# Shaping a minibinder for Arcicella HslJ

A lysine stands out on a helix of the target, the heat shock protein HslJ from Arcicella. The starting design, a 77-residue minibinder, meets its positive charge with a cluster of aspartates, while the binder's first strand pairs with a neighbouring target strand. All structures and changes in binding here come from computation, not experiment.

Target sequence: MKKNIYRTVAVALLTTFVWACGITLDPTPLCGCSPVLSLSDIMVGKWNFVGYVKEDSLVIEKELVKASTAKFPVDLEIARNNTAQNINDLTINGKSAVNIYNGSMTLATSTSWRDWTGLTSGSLGQTKMAGSPTEMAFELKYFNSLLVSEQVKIEDGMNLLLRIKIPNDEMLFVRKR

Starting binder: SWIEVSVRKAGAKNTYIATIKDDDGNVKEVTFFVDVDDDDKDKRLKVSVFLDDDGDLMVVFTAKNGSSATIKVDANN

The predicted pose of the binder on its target:
């Protein structure tokens, strides 16, 4: 009786140990051989703006709730500054509610992309097309928020998330493929 | 126009209420469950998002131990 229970417990412990080491059972050890990506490496790409977050709440623009049918999808493309020697010198561009925009950001040196890292916005250029009062109010808040960015953080999960800390709030972006 | 999605702990164990409020004053509440550790003093949930296969925005509430619940937020809520 104890020998059968011991084998059952040993199998359960091995199964529990593999489960407790990660959510994946087999490919995870091979992932440990991957190169370490810098924060700027992960930030480079295209992102969809979701909304503003405080600790336990999320404020979302209604028209962004379904990305395929959004009335004014808001995007942020982050790229390396091809003329800079520093991988932390970034360019940004995209479209807000009405206007397209471009600018720059500088990333502080970081040892971990999962931690908050200093982010400084440079100038922001934009087109000057007029929209509805709702669109213009949204866009003004969006551009002003980018200009006062303080820190950035990447969260991975089901999607890759970009969080930009601003005074009193966070801007939340989802990785676009 | 805006939707605010917030979460609070209900009185029952492992029970939370998500509040979906819009800028017209409409309020909808969704009760859901997250299996949190009884020994964890901080039972607050973090709010995050993902896009499902159809591109719909899903809101995820995650406890410190990694347990989570997901609600779908559409433009009509």
């Amino acid at each position: 009786m104890k020998k059968n229970i011991y084998r059952t417990v040993a199998v359960a412990l091995l199964t529990t140990f593999v489960w407790a080491c990660g959510i994946t059972l087999d490919p995870t050890p091979l992932c440990g051989c991957s190169p370490v990506l810098s924060l700027s490496d992960i930030m480079v790409g295209k992102w969809n703006f979701v909304g503003y977050v405080k600790e336990d709440s999320l404020v979302i623009e209604k028209e962004l709730v379904k990305a395929s049918t959004a009335k004014f999808p808001v995007d942020l493309e982050i790229a390396r500054n091809n003329t800079a020697q520093n991988i932390n010198d970034l360019t940004i561009n995209g479209k807000s509610a009405v206007n397209i925009y471009n600018g720059s950001m500088t990333l502080a040196t970081s040892t971990s992309w999962r931690d908050w890292t200093g982010l400084t916005s440079g100038s922001l250029g934009q087109t000057k097309m007029a929209g509805s009062p709702t669109e213009m109010a949204f866009e003004l808040k969006y551009f002003n928020s980018l200009l006062v960015s303080e820190q950035v953080k990447i969260e991975d999960g089901m999607n890759l998330l970009l969080r930009i800390k601003i005074p009193n709030d966070e801007m939340l972006f989802v990785r676009k493929r | 126009s805006w939707i605010e999605v917030s979460v609070r702990k209900a009185g029952a164990k492992n029970t939370y209420i998500a509040t979906i409020k819009d800028d017209d004053g409409n309020v909808k509440e969704v009760t859901f469950f997250v299996d949190v550790d009884d020994d964890d003093k901080d039972k607050r949930l973090k709010v995050s998002v993902f896009l499902d296969d159809d591109g719909d925005l899903m809101v995820v509430f995650t406890a410190k131990n990694g347990s989570s619940a997901t609600i779908k937020v559409d433009a009509n809520n």

Each variant makes one substitution in the binder and is compared with the best design so far.

## 1. V49Y

Binder Val49, on strand 4, rests against target Val50 and Leu172. Does V49Y affect how the binder binds?

Result: It seems to: predicted binding weakens, so valine stays. No reliable pose emerges, leaving the new contacts unknown. Tyrosine may be too bulky for this spot.

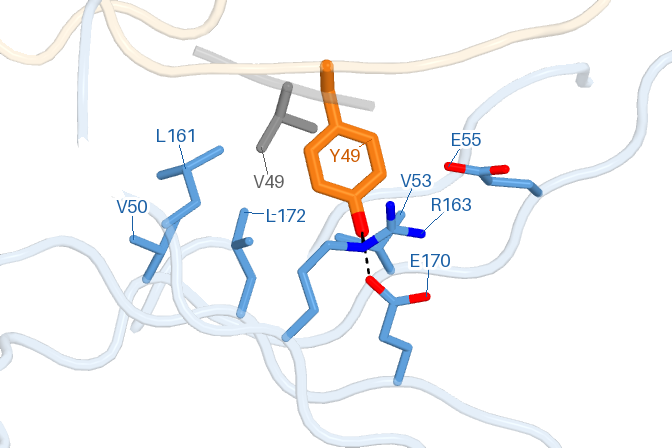
V49Y, with the old side chain gray, the new one orange and target residues blue, including Val50, Leu161 and Leu172. Each close-up shows one of several predicted models, with close polar atoms joined by dashes; the discussion ignores those that don't recur across predictions.

## 2. L51W

Binder Leu51, also on strand 4, touches target Val174 and makes a backbone hydrogen bond to target Asn159. What does L51W do to affinity?

Result: It raises predicted affinity and is carried forward. Trp51 lacks that hydrogen bond but reaches target Val50 and Ala67 as well as Val174. Its broad ring probably covers this hydrophobic patch more fully.

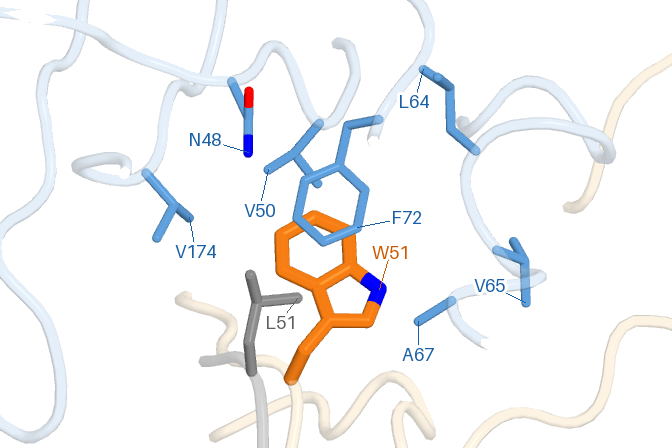
L51W among target residues including Val50, Ala67 and Val174.

## 3. V47I

Binder Val47, on strand 4, hydrogen-bonds through its backbone to target Arg163. Is V47I likely to improve, impair or maintain binding?

Result: It is predicted to improve binding greatly and is kept. The pose shifts, and Ile47 retains the hydrogen bond while packing against target Asp56 and Ser57. The extra carbon may help seat the binder against this turn of the target chain.

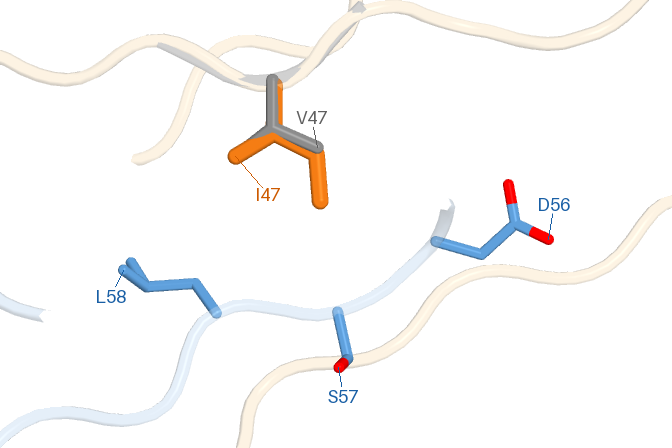
V47I near target Asp56, Ser57 and Leu58, with the old binder laid onto the new pose.

## 4. V27T

Binder Val27, on strand 3, has no lasting contact with the target. In what direction, if any, would V27T move binding?

Result: Computed binding stays put, and valine remains. Thr27 finds no steady partner on the target either, which probably explains why its hydroxyl matters so little.

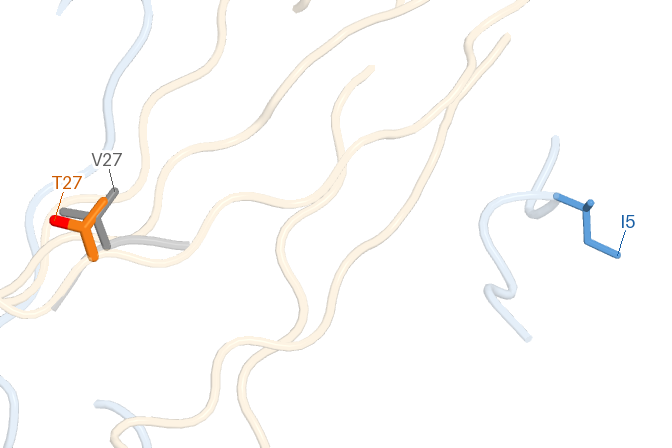
V27T with target Ile5.

## 5. V49A

Binder Val49 still lies against target Val50 and Leu172. Does V49A make a difference to binding?

Result: It appears to: modelled binding improves, and alanine is carried forward. Ala49 only grazes target Val50, Leu58, Leu161, Leu172 and Val174, while binder Arg44 gains a salt bridge to target Glu55. Together with the tyrosine result, this suggests a tight space where a small side chain lets its neighbours settle.

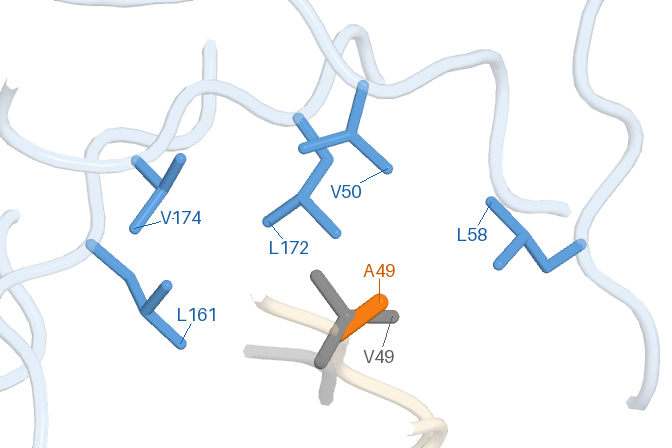
V49A with target Val50, Leu58, Leu161, Leu172 and Val174.

## 6. I3R

Binder Ile3, on strand 1, pairs with the backbone of target Ile60 and leans on target Lys62. What happens to affinity with I3R?

Result: Predicted affinity falls sharply, so isoleucine stays. Arg3 keeps both contacts but puts a positive charge beside target Lys62, which loses its salt bridges to binder Asp22 and Asp23. Repulsion probably disrupts the arrangement around the lysine.

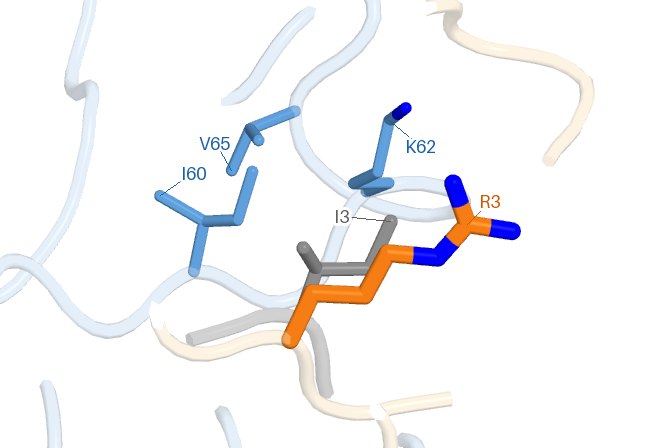
I3R beside target Ile60, Lys62 and Val65.

## 7. D54G

Binder Asp54, in a loop, makes a backbone hydrogen bond to target Lys66. Should D54G improve, impair or maintain binding?

Result: It is expected to maintain binding and is not adopted. Gly54 makes the same hydrogen bond, suggesting that the aspartate side chain contributes little.

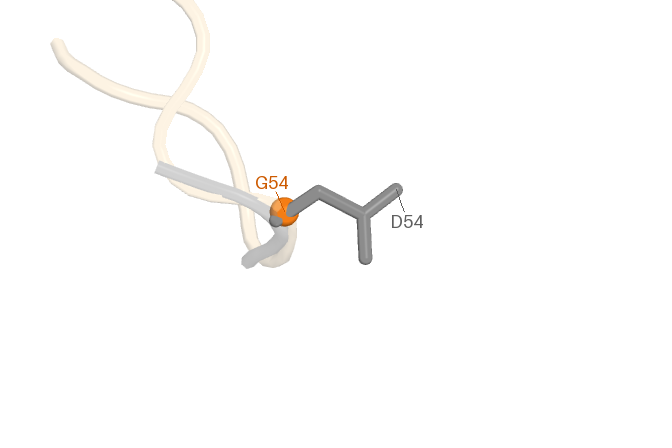
D54G, with no target residue close enough to draw.

## 8. A10S

Binder Ala10 sits in a loop without a steady target contact. Which way, if any, would A10S move binding?

Result: Neither way, by prediction, so alanine remains. Ser10 also fails to engage the target, so its hydroxyl presumably has nothing to offer the interface.

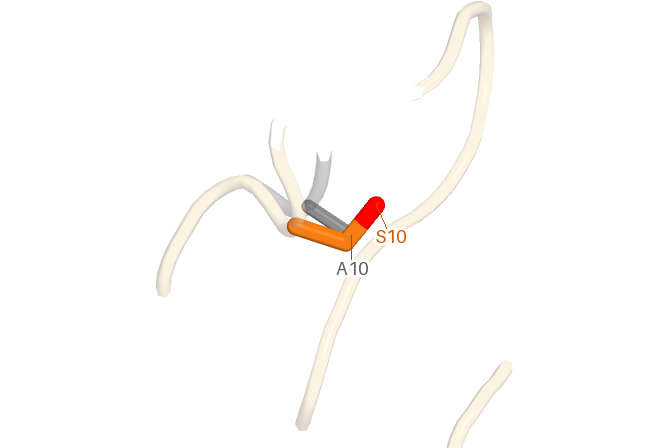
A10S, with no target residue near enough to show.

## 9. D54A

Binder Asp54 still holds target Lys66 through its loop backbone. Does D54A affect binding?

Result: It doesn't appear to in the prediction, and aspartate stays. Ala54 preserves the hydrogen bond, as glycine does, supporting the idea that the backbone does the work here.

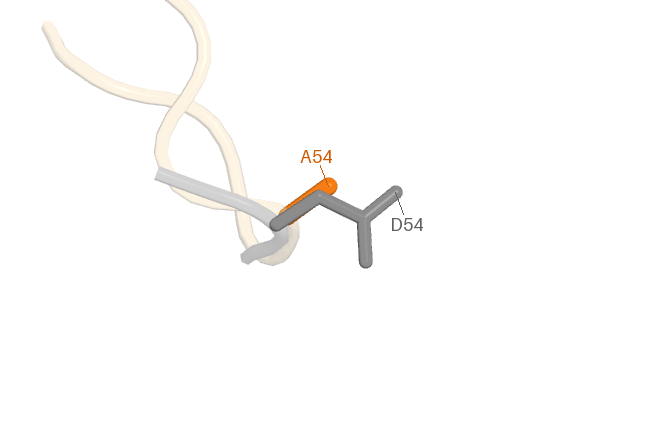
D54A, with no target residue within drawing range.

## 10. K46E

Binder Lys46, on strand 4, forms a salt bridge with target Glu155, touches target Arg163 and lies near the like charge of target Lys153. What does K46E do to affinity?

Result: Nothing meaningful; computed affinity holds steady, and lysine stays. Glu46 forms salt bridges with target Lys153 and Arg163 but now sits near the like charge of Glu155. Binder Arg44 also loses its contacts with target Glu55. On this surface of mixed charge, gains and losses plausibly cancel.

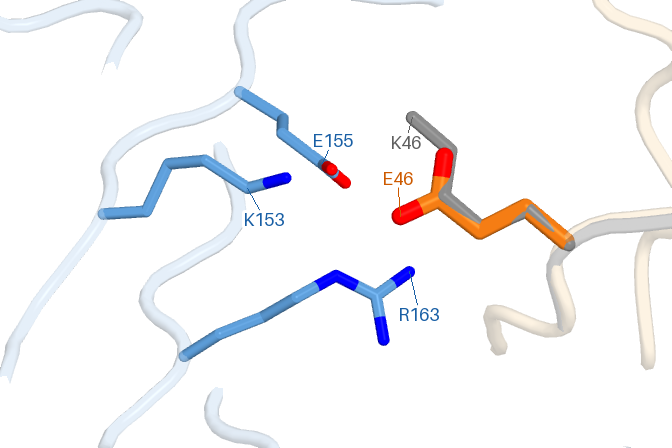
K46E with target Lys153, Glu155 and Arg163.

## 11. W51V

Binder Trp51 now nestles against target Val50, Leu64, Ala67 and Val174 and hydrogen-bonds to the backbone of target Leu64 and Val65. Would W51V improve, impair or maintain binding?

Result: It is predicted to impair binding severely, so tryptophan stays. The pose shifts, Val51 touches target Lys71 and Phe72 instead, and binder Asp54 and Gly55 lose their backbone hydrogen bonds to the target. Valine, like leucine, lacks tryptophan's broad surface and ring NH, which probably anchor this region.

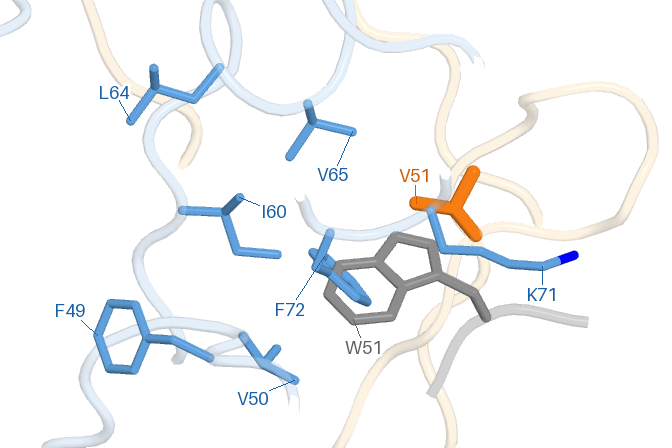
W51V among target residues including Val50, Leu64, Val65, Lys71 and Phe72.

## 12. F50N

Binder Phe50, on strand 4, lies against target Asn159. In what direction, if any, would F50N take binding?

Result: Steeply downward in the prediction, so phenylalanine remains. Asn50 touches target Asn159 and Val174, but the pose shifts and binder Asp22 and Asp23 lose their salt bridges to target Lys62. The local contacts alone do not explain the drop; the aromatic ring may help hold the binder's orientation.

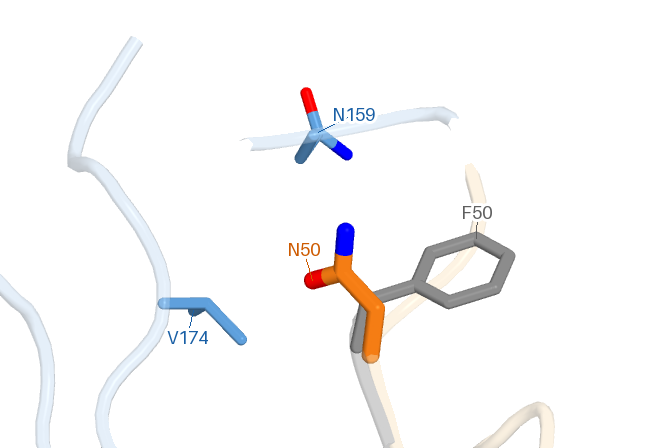
F50N beside target Asn159 and Val174.

## 13. E4K

Binder Glu4, on strand 1, touches target Ser57 and Val59. Does E4K alter binding?

Result: Apparently not: modelled binding is about the same, and glutamate stays. Lys4 touches the same uncharged residues, suggesting that the sign of the charge is unimportant here.

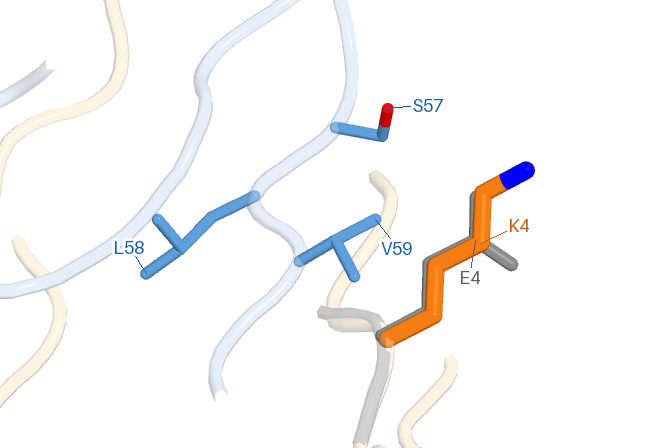
E4K alongside target Ser57, Leu58 and Val59.

## 14. G55F

Binder Gly55, on strand 5, shares a backbone hydrogen bond with target Ala67. What effect does G55F have on affinity?

Result: None of note; predicted affinity holds, and glycine remains. Phe55 keeps the bond and adds packing against target Ala67 and Ser68. These small loop residues may bury too little of the ring to help.

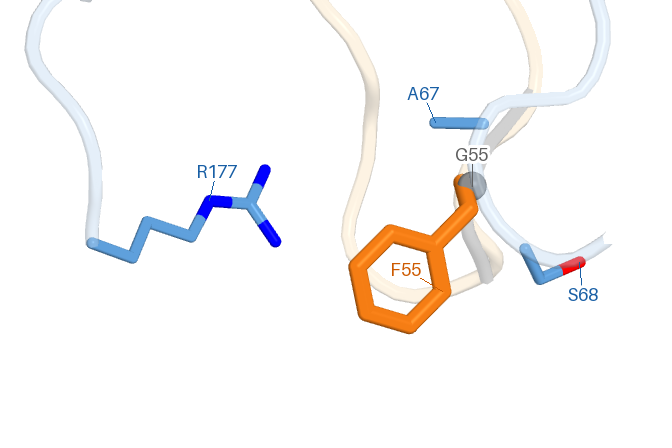
G55F with target Ala67, Ser68 and Arg177.

## 15. V5F

Binder Val5, on strand 1, pairs with the backbone of target Leu58. Is V5F expected to improve, impair or maintain binding?

Result: It likely maintains binding, according to the prediction, and is not adopted. Phe5 keeps the pairing and presses against target Leu58 and Ile60. The contacts do not explain why this extra packing brings no gain.

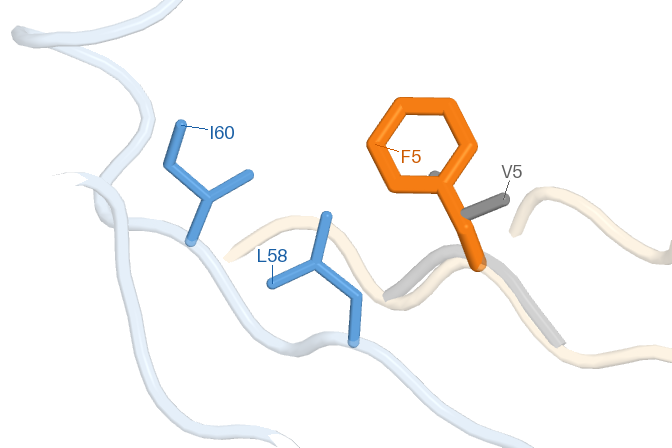
V5F next to target Leu58 and Ile60.

## What this target wants

The best design overall is variant 5, which combines V47I, V49A and L51W. It is predicted to bind far better than the start, with a confidently modelled interface.

Final binder: SWIEVSVRKAGAKNTYIATIKDDDGNVKEVTFFVDVDDDDKDKRLKISAFWDDDGDLMVVFTAKNGSSATIKVDANN

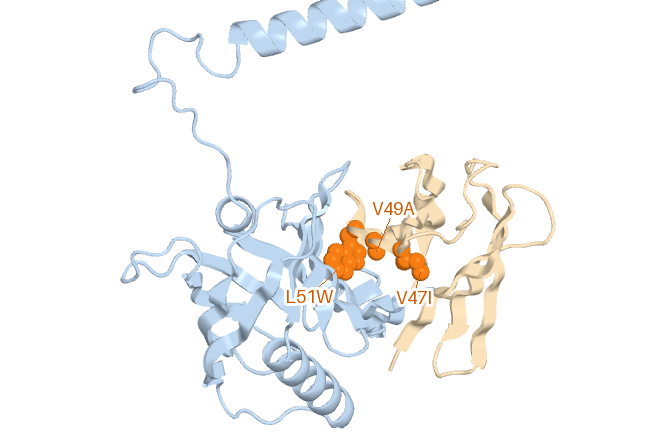
The final complex, with the target pale blue, the binder pale orange and the side chains from V47I, V49A and L51W as orange spheres.

The predictions favor a particular pattern along binder strand 4: isoleucine at 47 against target Asp56 and Ser57, a small alanine at 49, phenylalanine at 50 against target Asn159, and tryptophan at 51 on the patch formed by target Val50, Leu64, Ala67 and Val174. The favored design also pairs strand 1 with the target backbone and surrounds target Lys62 with uncharged binder Ile3 and acidic Asp22, Asp23 and Asp24.

The substitutions tried at binder positions 4, 5, 10, 27, 46, 54 and 55 leave predicted binding about the same, even when they add contacts. The predictions argue against a bulky side chain at 49, a small one at 51, a small polar one at 50, and a positive charge at 3 beside the target's lysine.